The starting design is a 120-residue nanobody modelled against the bHLH96-like transcription factor from Cucurbita, whose sequence here may cover only one domain. Every structure and every outcome below is a computational prediction, with no measurement behind it.

Target: MASTDRSNSSNPNNVIDIEVSMAECHARIKIRCRKFPKQLRKIVSGLHSLRLTVLQLNVSTAHQIALYSFTLKVEEDCALCSEEEISRGVYQLLCRIQEEAFSV

Starting nanobody: QVQLQESGGGLVQPGGSLRLSCAASGLISSNNFMSWYRQAPGKERELVATTFGGGGSTQYADSVKGRFTISRDNAKNTVSLQMNSLKPEDTAVYYCNLVLIGGGRETDYWGQGTQVTVSS

This is the structural model for those sequences.
Amino acid sequence: MASTDRSNSSNPNNVIDIEVSMAECHARIKIRCRKFPKQLRKIVSGLHSLRLTVLQLNVSTAHQIALYSFTLKVEEDCALCSEEEISRGVYQLLCRIQEEAFSV
Amino acid sequence: QVQLQESGGGLVQPGGSLRLSCAASGLISSNNFMSWYRQAPGKERELVATTFGGGGSTQYADSVKGRFTISRDNAKNTVSLQMNSLKPEDTAVYYCNLVLIGGGRETDYWGQGTQVTVSS
């Protein structure tokens, strides 16, 4: 299981924590991060573009923190071949989404 | 082009119930969010409830948890909002929203809104 726990580069107080596990052609991803408007739909859109199809989604929020849990199908044409690659790709996706949300 | 048609709004007494319905016309994939938003006079539009077509997950605004239930019928491309234990602060225009996801892009569709009024 791969895990990424590091601050967003444009806002060091905004921690993004990602856990990934893979089994066969499926992946499970848990994301803990600050919640932002429209963030969930943008995450789903980004996962789709990475050829990771969302099969199940659970969301829990408390105060300003979101916990997203995804069960994903790893499509045959997905270029991400490992838990580490998926974790990095998802982290980069989240950084882009949150940087756009911080822009004024 | 997808069009959304809402129904079920009206006037109801506090403590009453209403069921809103929204039908999407056109072809839609299962990779979408169907949601209800509401807007009271002088306030910003706020998310009430949302559901994901691919896996059935649902989310609610804190102010409606336990009272409202969103449901969808993918075969009919409809989403409903069952509203129980209605309060005067639930008075608003309720809007259906569809977000289609494809190729890493999002496309929003909005209904025209249906008025819900909770008053004695």
């Amino acid at each position: 299981m791969a895990s990424t726990d590091r601050s967003n580069s444009s806002n060091p107080n905004n921690v993004i924590d990602i856990e990934v596990s893979m089994a066969e052609c499926h992946a499970r991803i848990k994301i803990r991060c600050r919640k932002f408007p429209k963030q969930l739909r943008k995450i789903v859109s980004g996962l789709h573009s990475l050829r990771l199809t969302v099969l199940q989604l659970n969301v829990s929020t408390a105060h300003q923190i979101a916990l997203y849990s995804f069960t994903l199908k790893v499509e045959e044409d997905c270029a991400l071949c490992s838990e580490e690659e998926i974790s990095r790709g998802v982290y980069q996706l989240l950084c882009r989404i949150q940087e756009e949300a911080f822009s004024v | 082009q997808v069009q959304l048609q809402e129904s079920g709004g009206g006037l109801v007494q506090p403590g009453g119930s209403l069921r809103l319905s929204c039908a999407a016309s056109g072809l839609i994939s299962s990779n979408n969010f169907m949601s209800w938003y509401r807007q009271a006079p002088g306030k910003e539009r706020e998310l009430v409830a949302t559901t994901f077509g691919g896996g059935g997950s649902t989310q609610y605004a804190d102010s409606v948890k336990g009272r409202f239930t969103i449901s969808r019928d993918n075969a009919k491309n409809t989403v409903s909002l069952q509203m129980n234990s209605l309060k005067p602060e639930d008075t608003a225009v309720y809007y259906c929203n569809l977000v289609l996801i494809g190729g890493g892009r999002e496309t929003d569709y909005w209904g025209q809104g249906t008025q819900v009024t909770v008053s004695s």

Residues are numbered sequentially along each chain, not by an antibody scheme. The nanobody sits across a target helix and the strand beside it. In CDR1, F33 rests against target L40, R41, V44 and L57. In CDR2, F52 covers target V44, V54 and L57, while S57 hydrogen-bonds to the backbone of target L57 and Q59 leans on target V59. CDR3 follows the helix, meeting target R41, K42, V44 and S45. This design is the first reference, and each round is built on and compared with the reference of the moment.

Round 1 is V99→A, at a CDR3 valine that lies against target R41. The mutation is predicted to diminish binding sharply. The variant has no reliable placement on the target. Alanine lacks valine's two methyl branches, so it probably leaves a gap beside the arginine or gives the base of the loop less support.

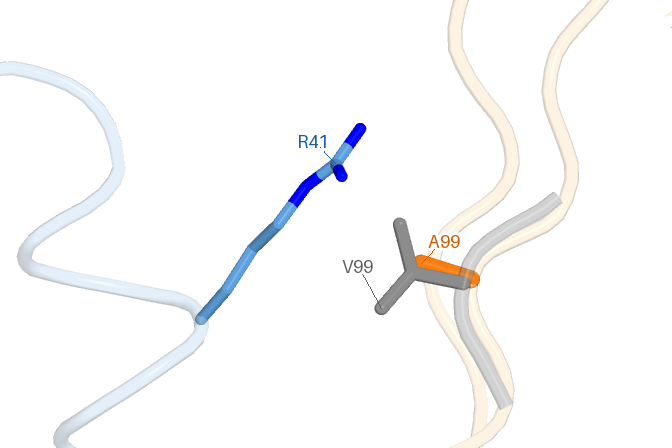
V99→A beside target R41, with the old side chain in gray, the new one in orange and the target in blue. Each close-up shows one of several predicted models, with close polar atoms joined by dashes; a bond that most other predictions lack is treated as absent in the text.

Round 2 is R105→W/D108→L. The backbone of R105 hydrogen-bonds to target S45, and D108 forms a salt bridge with target R41. The pair underperforms badly in silico, and no dependable complex emerges. Leucine cannot pair with a positive charge and tryptophan adds considerable bulk, but this round cannot divide the blame.

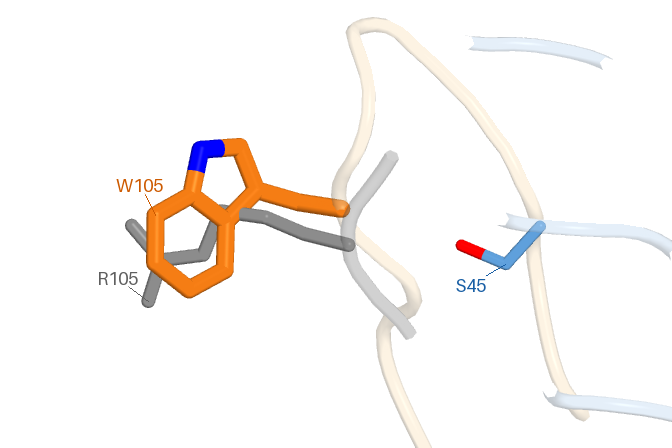
R105→W, overlaid on the reference pose, with target S45.

Round 3 tries G55→D in CDR2, where the glycine grazes target L55 and Q56. The modelled interaction gets much weaker, and the binding mode becomes uncertain. The loop may need glycine's backbone freedom, or may have no room for a side chain so near the strand.

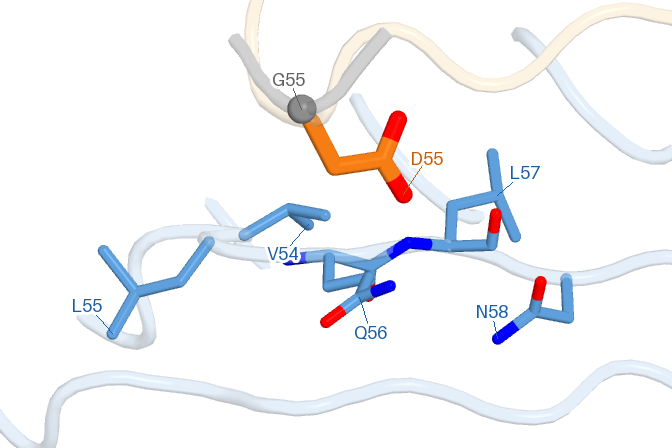
G55→D, overlaid on the reference pose, along target V54 to N58.

Round 4 makes N31→I, at a CDR1 asparagine in faint contact with target H48. This is expected to help, and the variant becomes the reference. The isoleucine brushes target V44, T53 and V54, while the nanobody's R105 loses its backbone bond to target S45. A nonpolar side chain may suit the edge of this hydrophobic patch, though such light contacts hardly explain the gain.

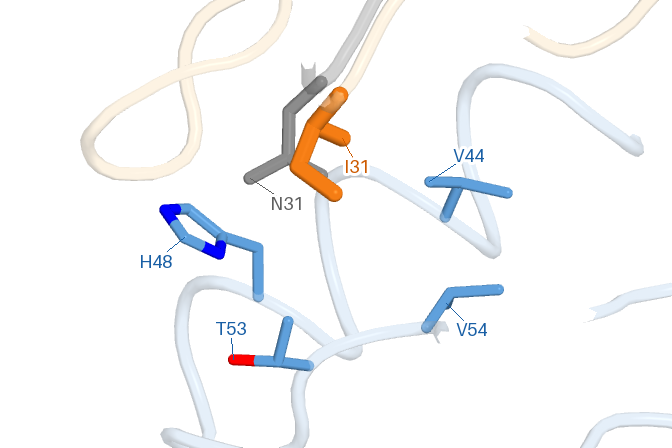
N31→I with target V44, H48, T53 and V54.

Round 5 combines G54→P/S57→Y. G54 skims target L55. In the current model, S57 hydrogen-bonds with the backbones of target L57 and V59 and touches target N58. The variant outperforms the reference in silico and replaces it. The proline lightly meets target V54 and L55, and the tyrosine trades those hydrogen bonds for packing against target L40, L57 and V59. The nanobody's F52 settles against target V44, and its Q59 leaves target V59. A stiffer loop or extra buried surface could be responsible.

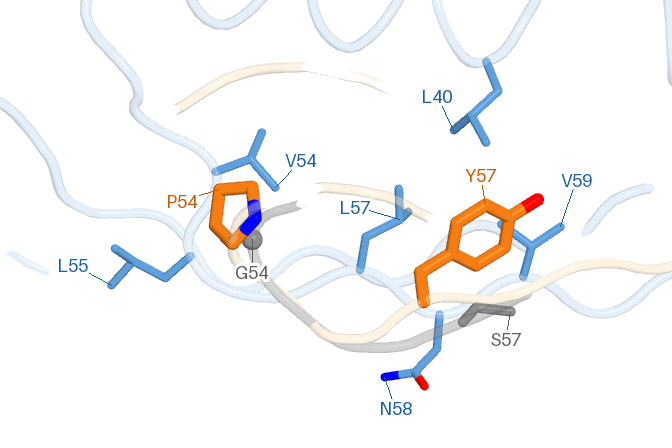
G54→P/S57→Y with target L40, V54, L55, L57, N58 and V59.

Round 6 is R105→N. In this reference's model, the arginine's backbone is again bonded to target S45. Predicted binding is essentially unchanged, so the reference stays. Asparagine keeps that bond, and the neighbouring G104 adds a backbone bond to the same serine. A contact made through the main chain plausibly has little need of arginine's length or charge.

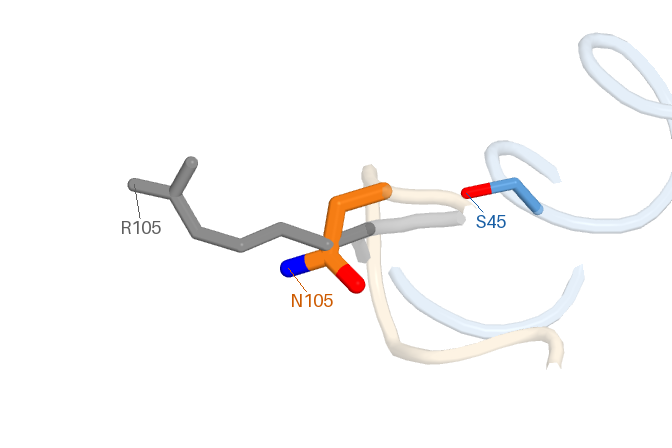
R105→N with target S45.

Round 7 tests F52→Y/R105→N. F52 covers target V44, V54 and L57, and R105 has its backbone bond to target S45. The modelled interaction holds about level, and neither mutation is kept. Tyrosine preserves the ring's contacts and adds a hydrogen bond to the backbone of target V54, while N105 behaves as before. Since R105→N alone is neutral, the added hydroxyl seems to bring little in this setting.

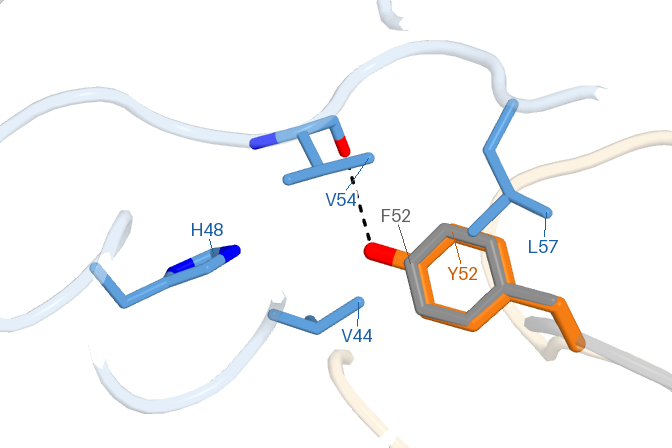
F52→Y with target V44, H48, V54 and L57.

Round 8 makes D108→N, at the aspartate paired with target R41. This is expected to hurt severely, and the model cannot place the nanobody with confidence. Asparagine is nearly the same shape but neutral, which points to the negative charge as the important feature. Losing that charge may also account for round 2.

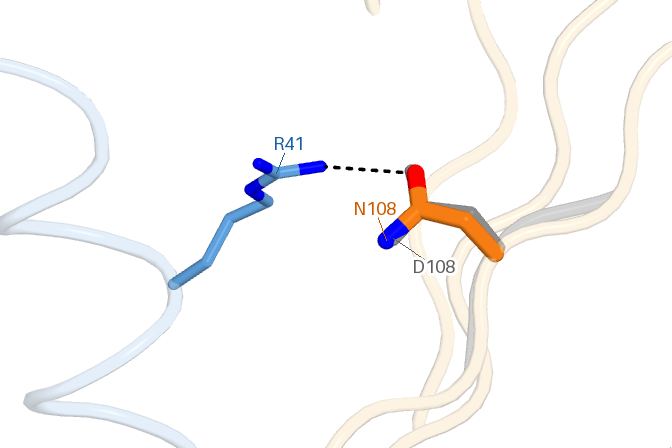
D108→N with target R41.

Round 9 is F52→Y/Y57→S. F52 lies over target V44, V54 and L57, and Y57 over target L40, L57 and V59. Together the mutations are predicted to boost binding, and both are carried forward. Y52 keeps the packing and bonds to the backbone of target V54. The restored S57 touches target L57 and bonds to its backbone, and Q59 returns to target V59. The nanobody's E106 loses its salt bridge to target R41. Given round 7, the gain may come from the serine or from the combination, perhaps because a small residue lets CDR2 lie closer along the strand.

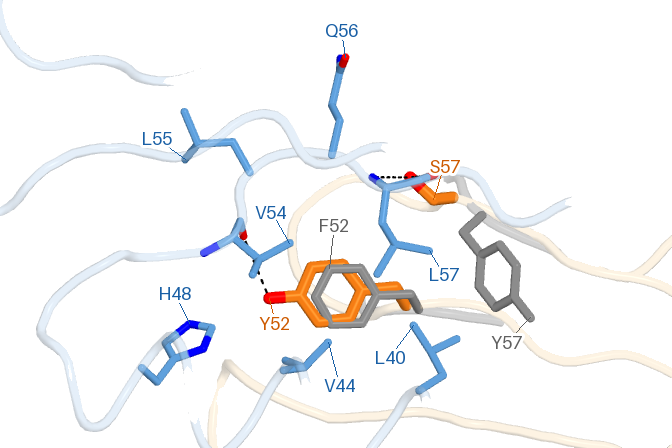
F52→Y/Y57→S with target L40, V44, H48 and V54 to L57.

Round 10 tries E106→Q. The glutamate stretches along target R41, K42 and S45, and its salt bridge is now with K42. The modelled interaction weakens drastically, leaving no trustworthy pose. Glutamine has the same reach without the charge, so this basic stretch of helix appears to need an acidic partner here too.

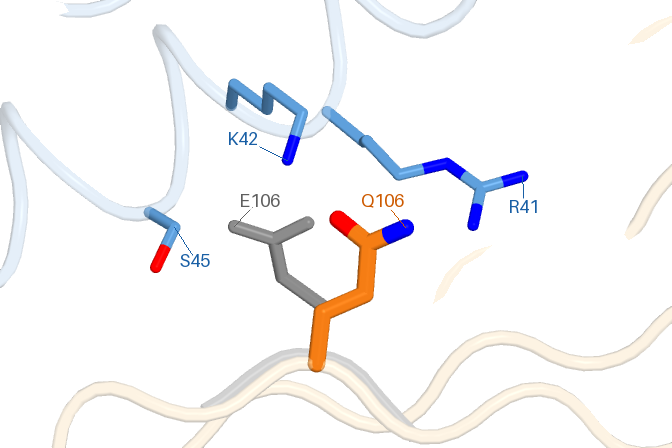
E106→Q, overlaid on the reference pose, with target R41, K42 and S45.

Round 11 pairs I31→N/I101→V. I31 now rests on target H48, and I101 on target V44 and S45. The variant falls far short of the reference in silico and finds no convincing position. Both mutations remove nonpolar surface facing the helix. The first undoes the change favored in round 4, but the cost of shortening I101 is not isolated.

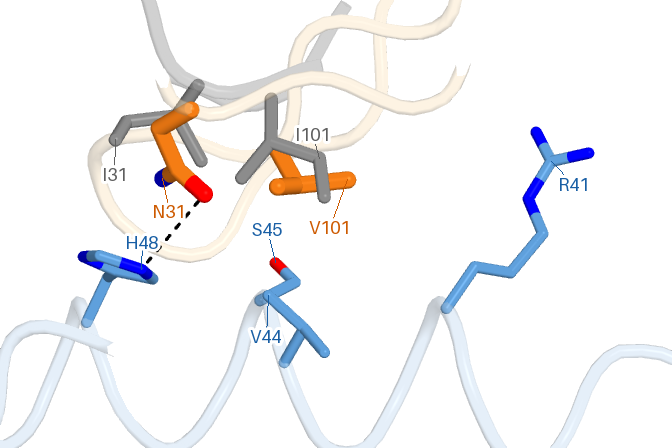
I31→N/I101→V with target R41, V44, S45 and H48.

Round 12 is P54→S, at a proline that only skirts target V54 and L55. A large drop in binding is predicted. The serine makes no lasting contact with the target. Over in CDR3, G104 gains a backbone bond to target S45, and E106 switches its salt bridge from target K42 to R41. With so little direct contact to lose, proline's value probably lies in shaping CDR2.

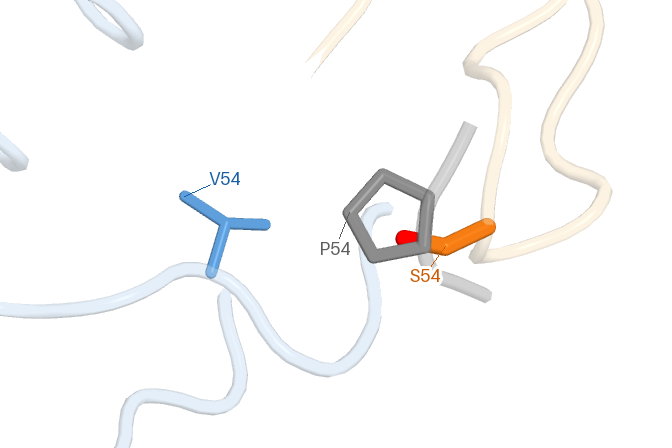
P54→S with target V54.

Round 13 makes G55→I, where the glycine just reaches target L55. The variant underperforms by a wide margin in silico. Isoleucine does press against target L55 and Q56, but the nanobody's F33 loses target L57, Y52 loses its bond to target V54, and E106 again moves from target K42 to R41. The new side chain seems to gain local contact by unseating the aromatic residues.

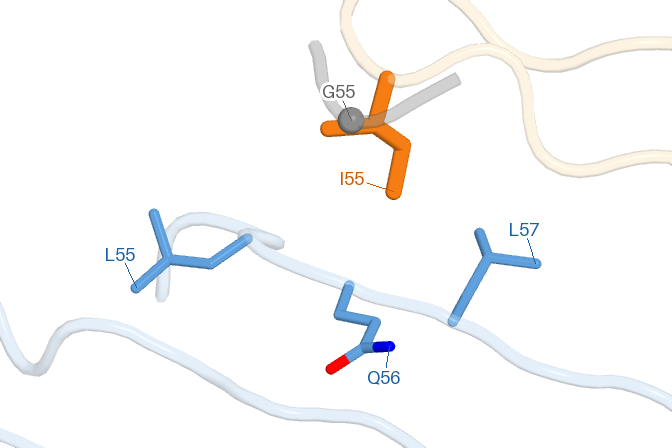
G55→I with target L55, Q56 and L57.

Round 14 tests G104→E, at a CDR3 glycine in glancing contact with target S45 and S49. The modelled interaction gets weaker. Glutamate touches those serines just as lightly. The backbone of the nanobody's G103 now bonds to both, but the salt bridge from E106 to target K42 disappears. The loop may rearrange to fit a side chain that has no charged partner of its own.

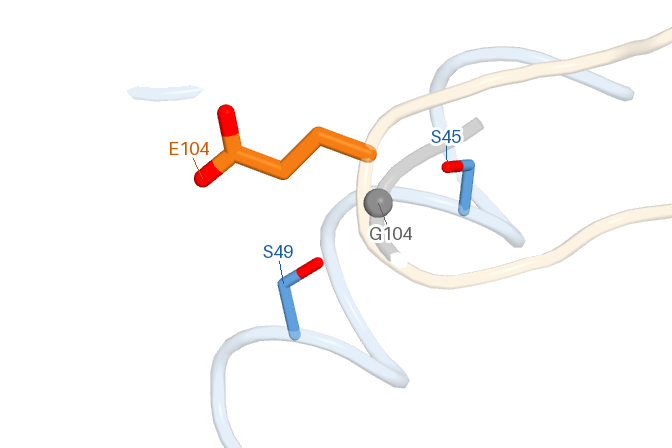
G104→E with target S45 and S49.

Round 15 combines G55→N/G104→V. G55 lightly touches target L55, and G104 target S45 and S49. The pair is expected to hurt considerably. N55 meets target Q56 and bonds to the backbone of target L57, while V104 remains peripheral. I101 gains target H48, but E106 lets go of target K42 and S45 and pairs with R41. Either mutation could be at fault. Acidic, hydrophobic and now neutral polar residues at nanobody position 55 all appear in much poorer variants, which suggests a need for glycine itself.

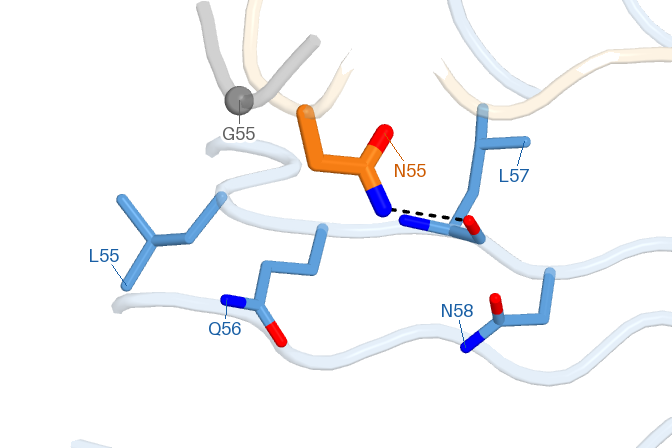
G55→N with target L55, Q56, L57 and N58.

Round 16 is G53→S, at a CDR2 glycine with no consistent target contact. The mutation is predicted to boost binding, and the variant becomes the reference. Serine makes no consistent contact either, so the interface does not explain the result. It may steady the loop between Y52 and P54.

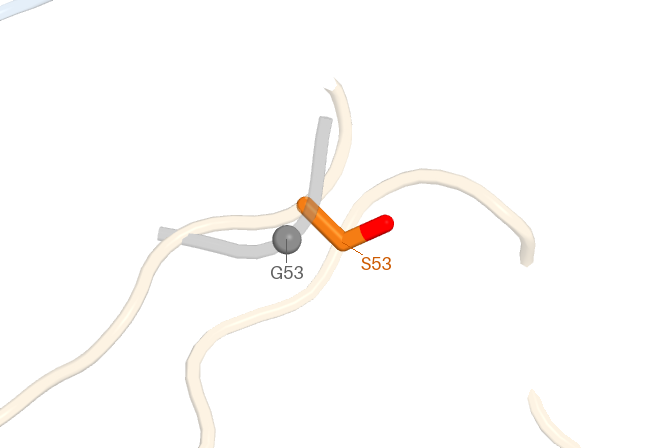
G53→S, with no target residue near enough to be drawn.

Round 17 tries E106→N. The glutamate lies along target R41, K42 and S45, with a salt bridge to K42 and a hydrogen bond to S45. The modelled interaction becomes far weaker. The nanobody shifts position, and N106 ends up against target R88. Shorter and uncharged, asparagine presumably cannot anchor CDR3 at its former site.

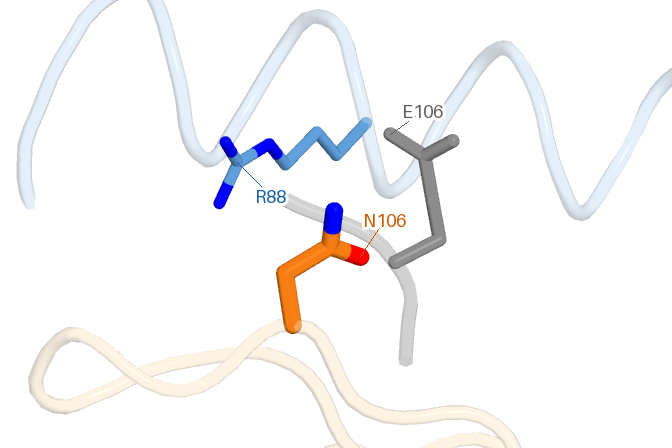
E106→N with target R88, the two nanobodies superimposed.

Round 18 makes E106→D, at the same glutamate spanning target R41, K42 and S45. This is predicted to diminish binding, though less than the neutral replacements do. Aspartate keeps a hydrogen bond to target S45 but loses the salt bridge and the packing, while I101 picks up target H48. The charge is probably useful, but one carbon too short in reach to meet the lysine.

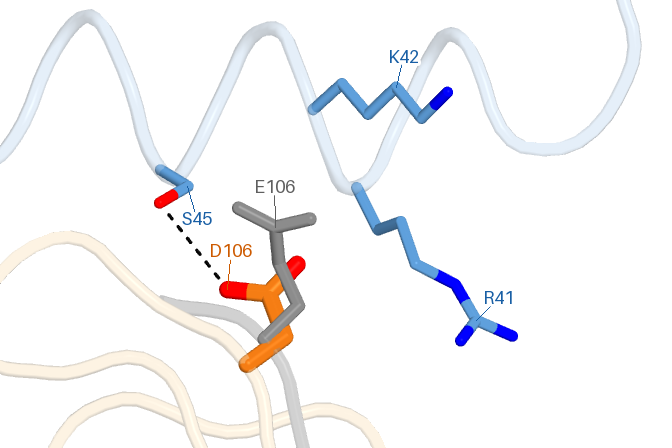
E106→D with target R41, K42 and S45.

The best design overall is the round 16 variant, which differs from the start by N31→I/F52→Y/G53→S/G54→P. It far outperforms the starting nanobody in silico, and its interface is predicted with confidence.

Final nanobody: QVQLQESGGGLVQPGGSLRLSCAASGLISSINFMSWYRQAPGKERELVATTYSPGGSTQYADSVKGRFTISRDNAKNTVSLQMNSLKPEDTAVYYCNLVLIGGGRETDYWGQGTQVTVSS

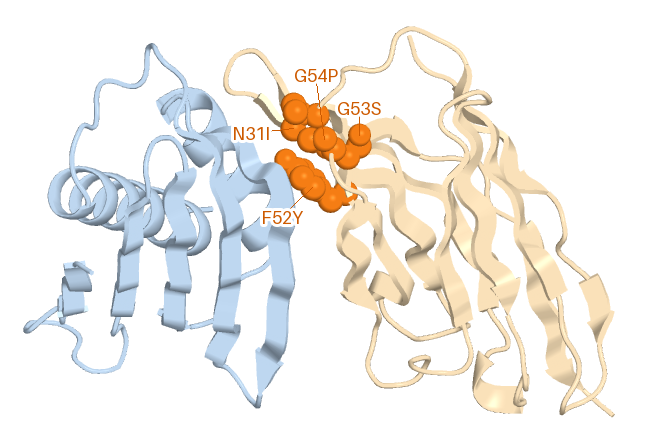
The whole final complex, with the target in pale blue, the nanobody in pale orange and the side chains that differ from the start as orange spheres.

Against this target, the predictions favor acidic residues facing the basic part of the helix. Nanobody position 108 wants a negative charge for target R41, and position 106 wants both the charge and the length of glutamate for target K42. Beside them, V99 supports target R41, I101 covers target V44 and S45, and I31 is preferred to asparagine near target H48. The hydrophobic patch of target L40, V44, V54 and L57 is covered by the nanobody's aromatic F33 and Y52, although the tyrosine hydroxyl shows no clear benefit by itself.

Along the strand, the predictions favor a CDR2 with serine at 53, proline at 54 and glycine at 55, probably for the shape they give the loop. The nanobody's S57 and Q59 then hydrogen-bond to the backbone of target L57 and V59. Nanobody position 105 works through its main chain and accepts asparagine as readily as arginine. The changes to avoid in the nanobody are neutralizing either acid, shortening E106 or V99, replacing P54 with serine, and adding a side chain at G55 or G104, even when doing so creates new contacts.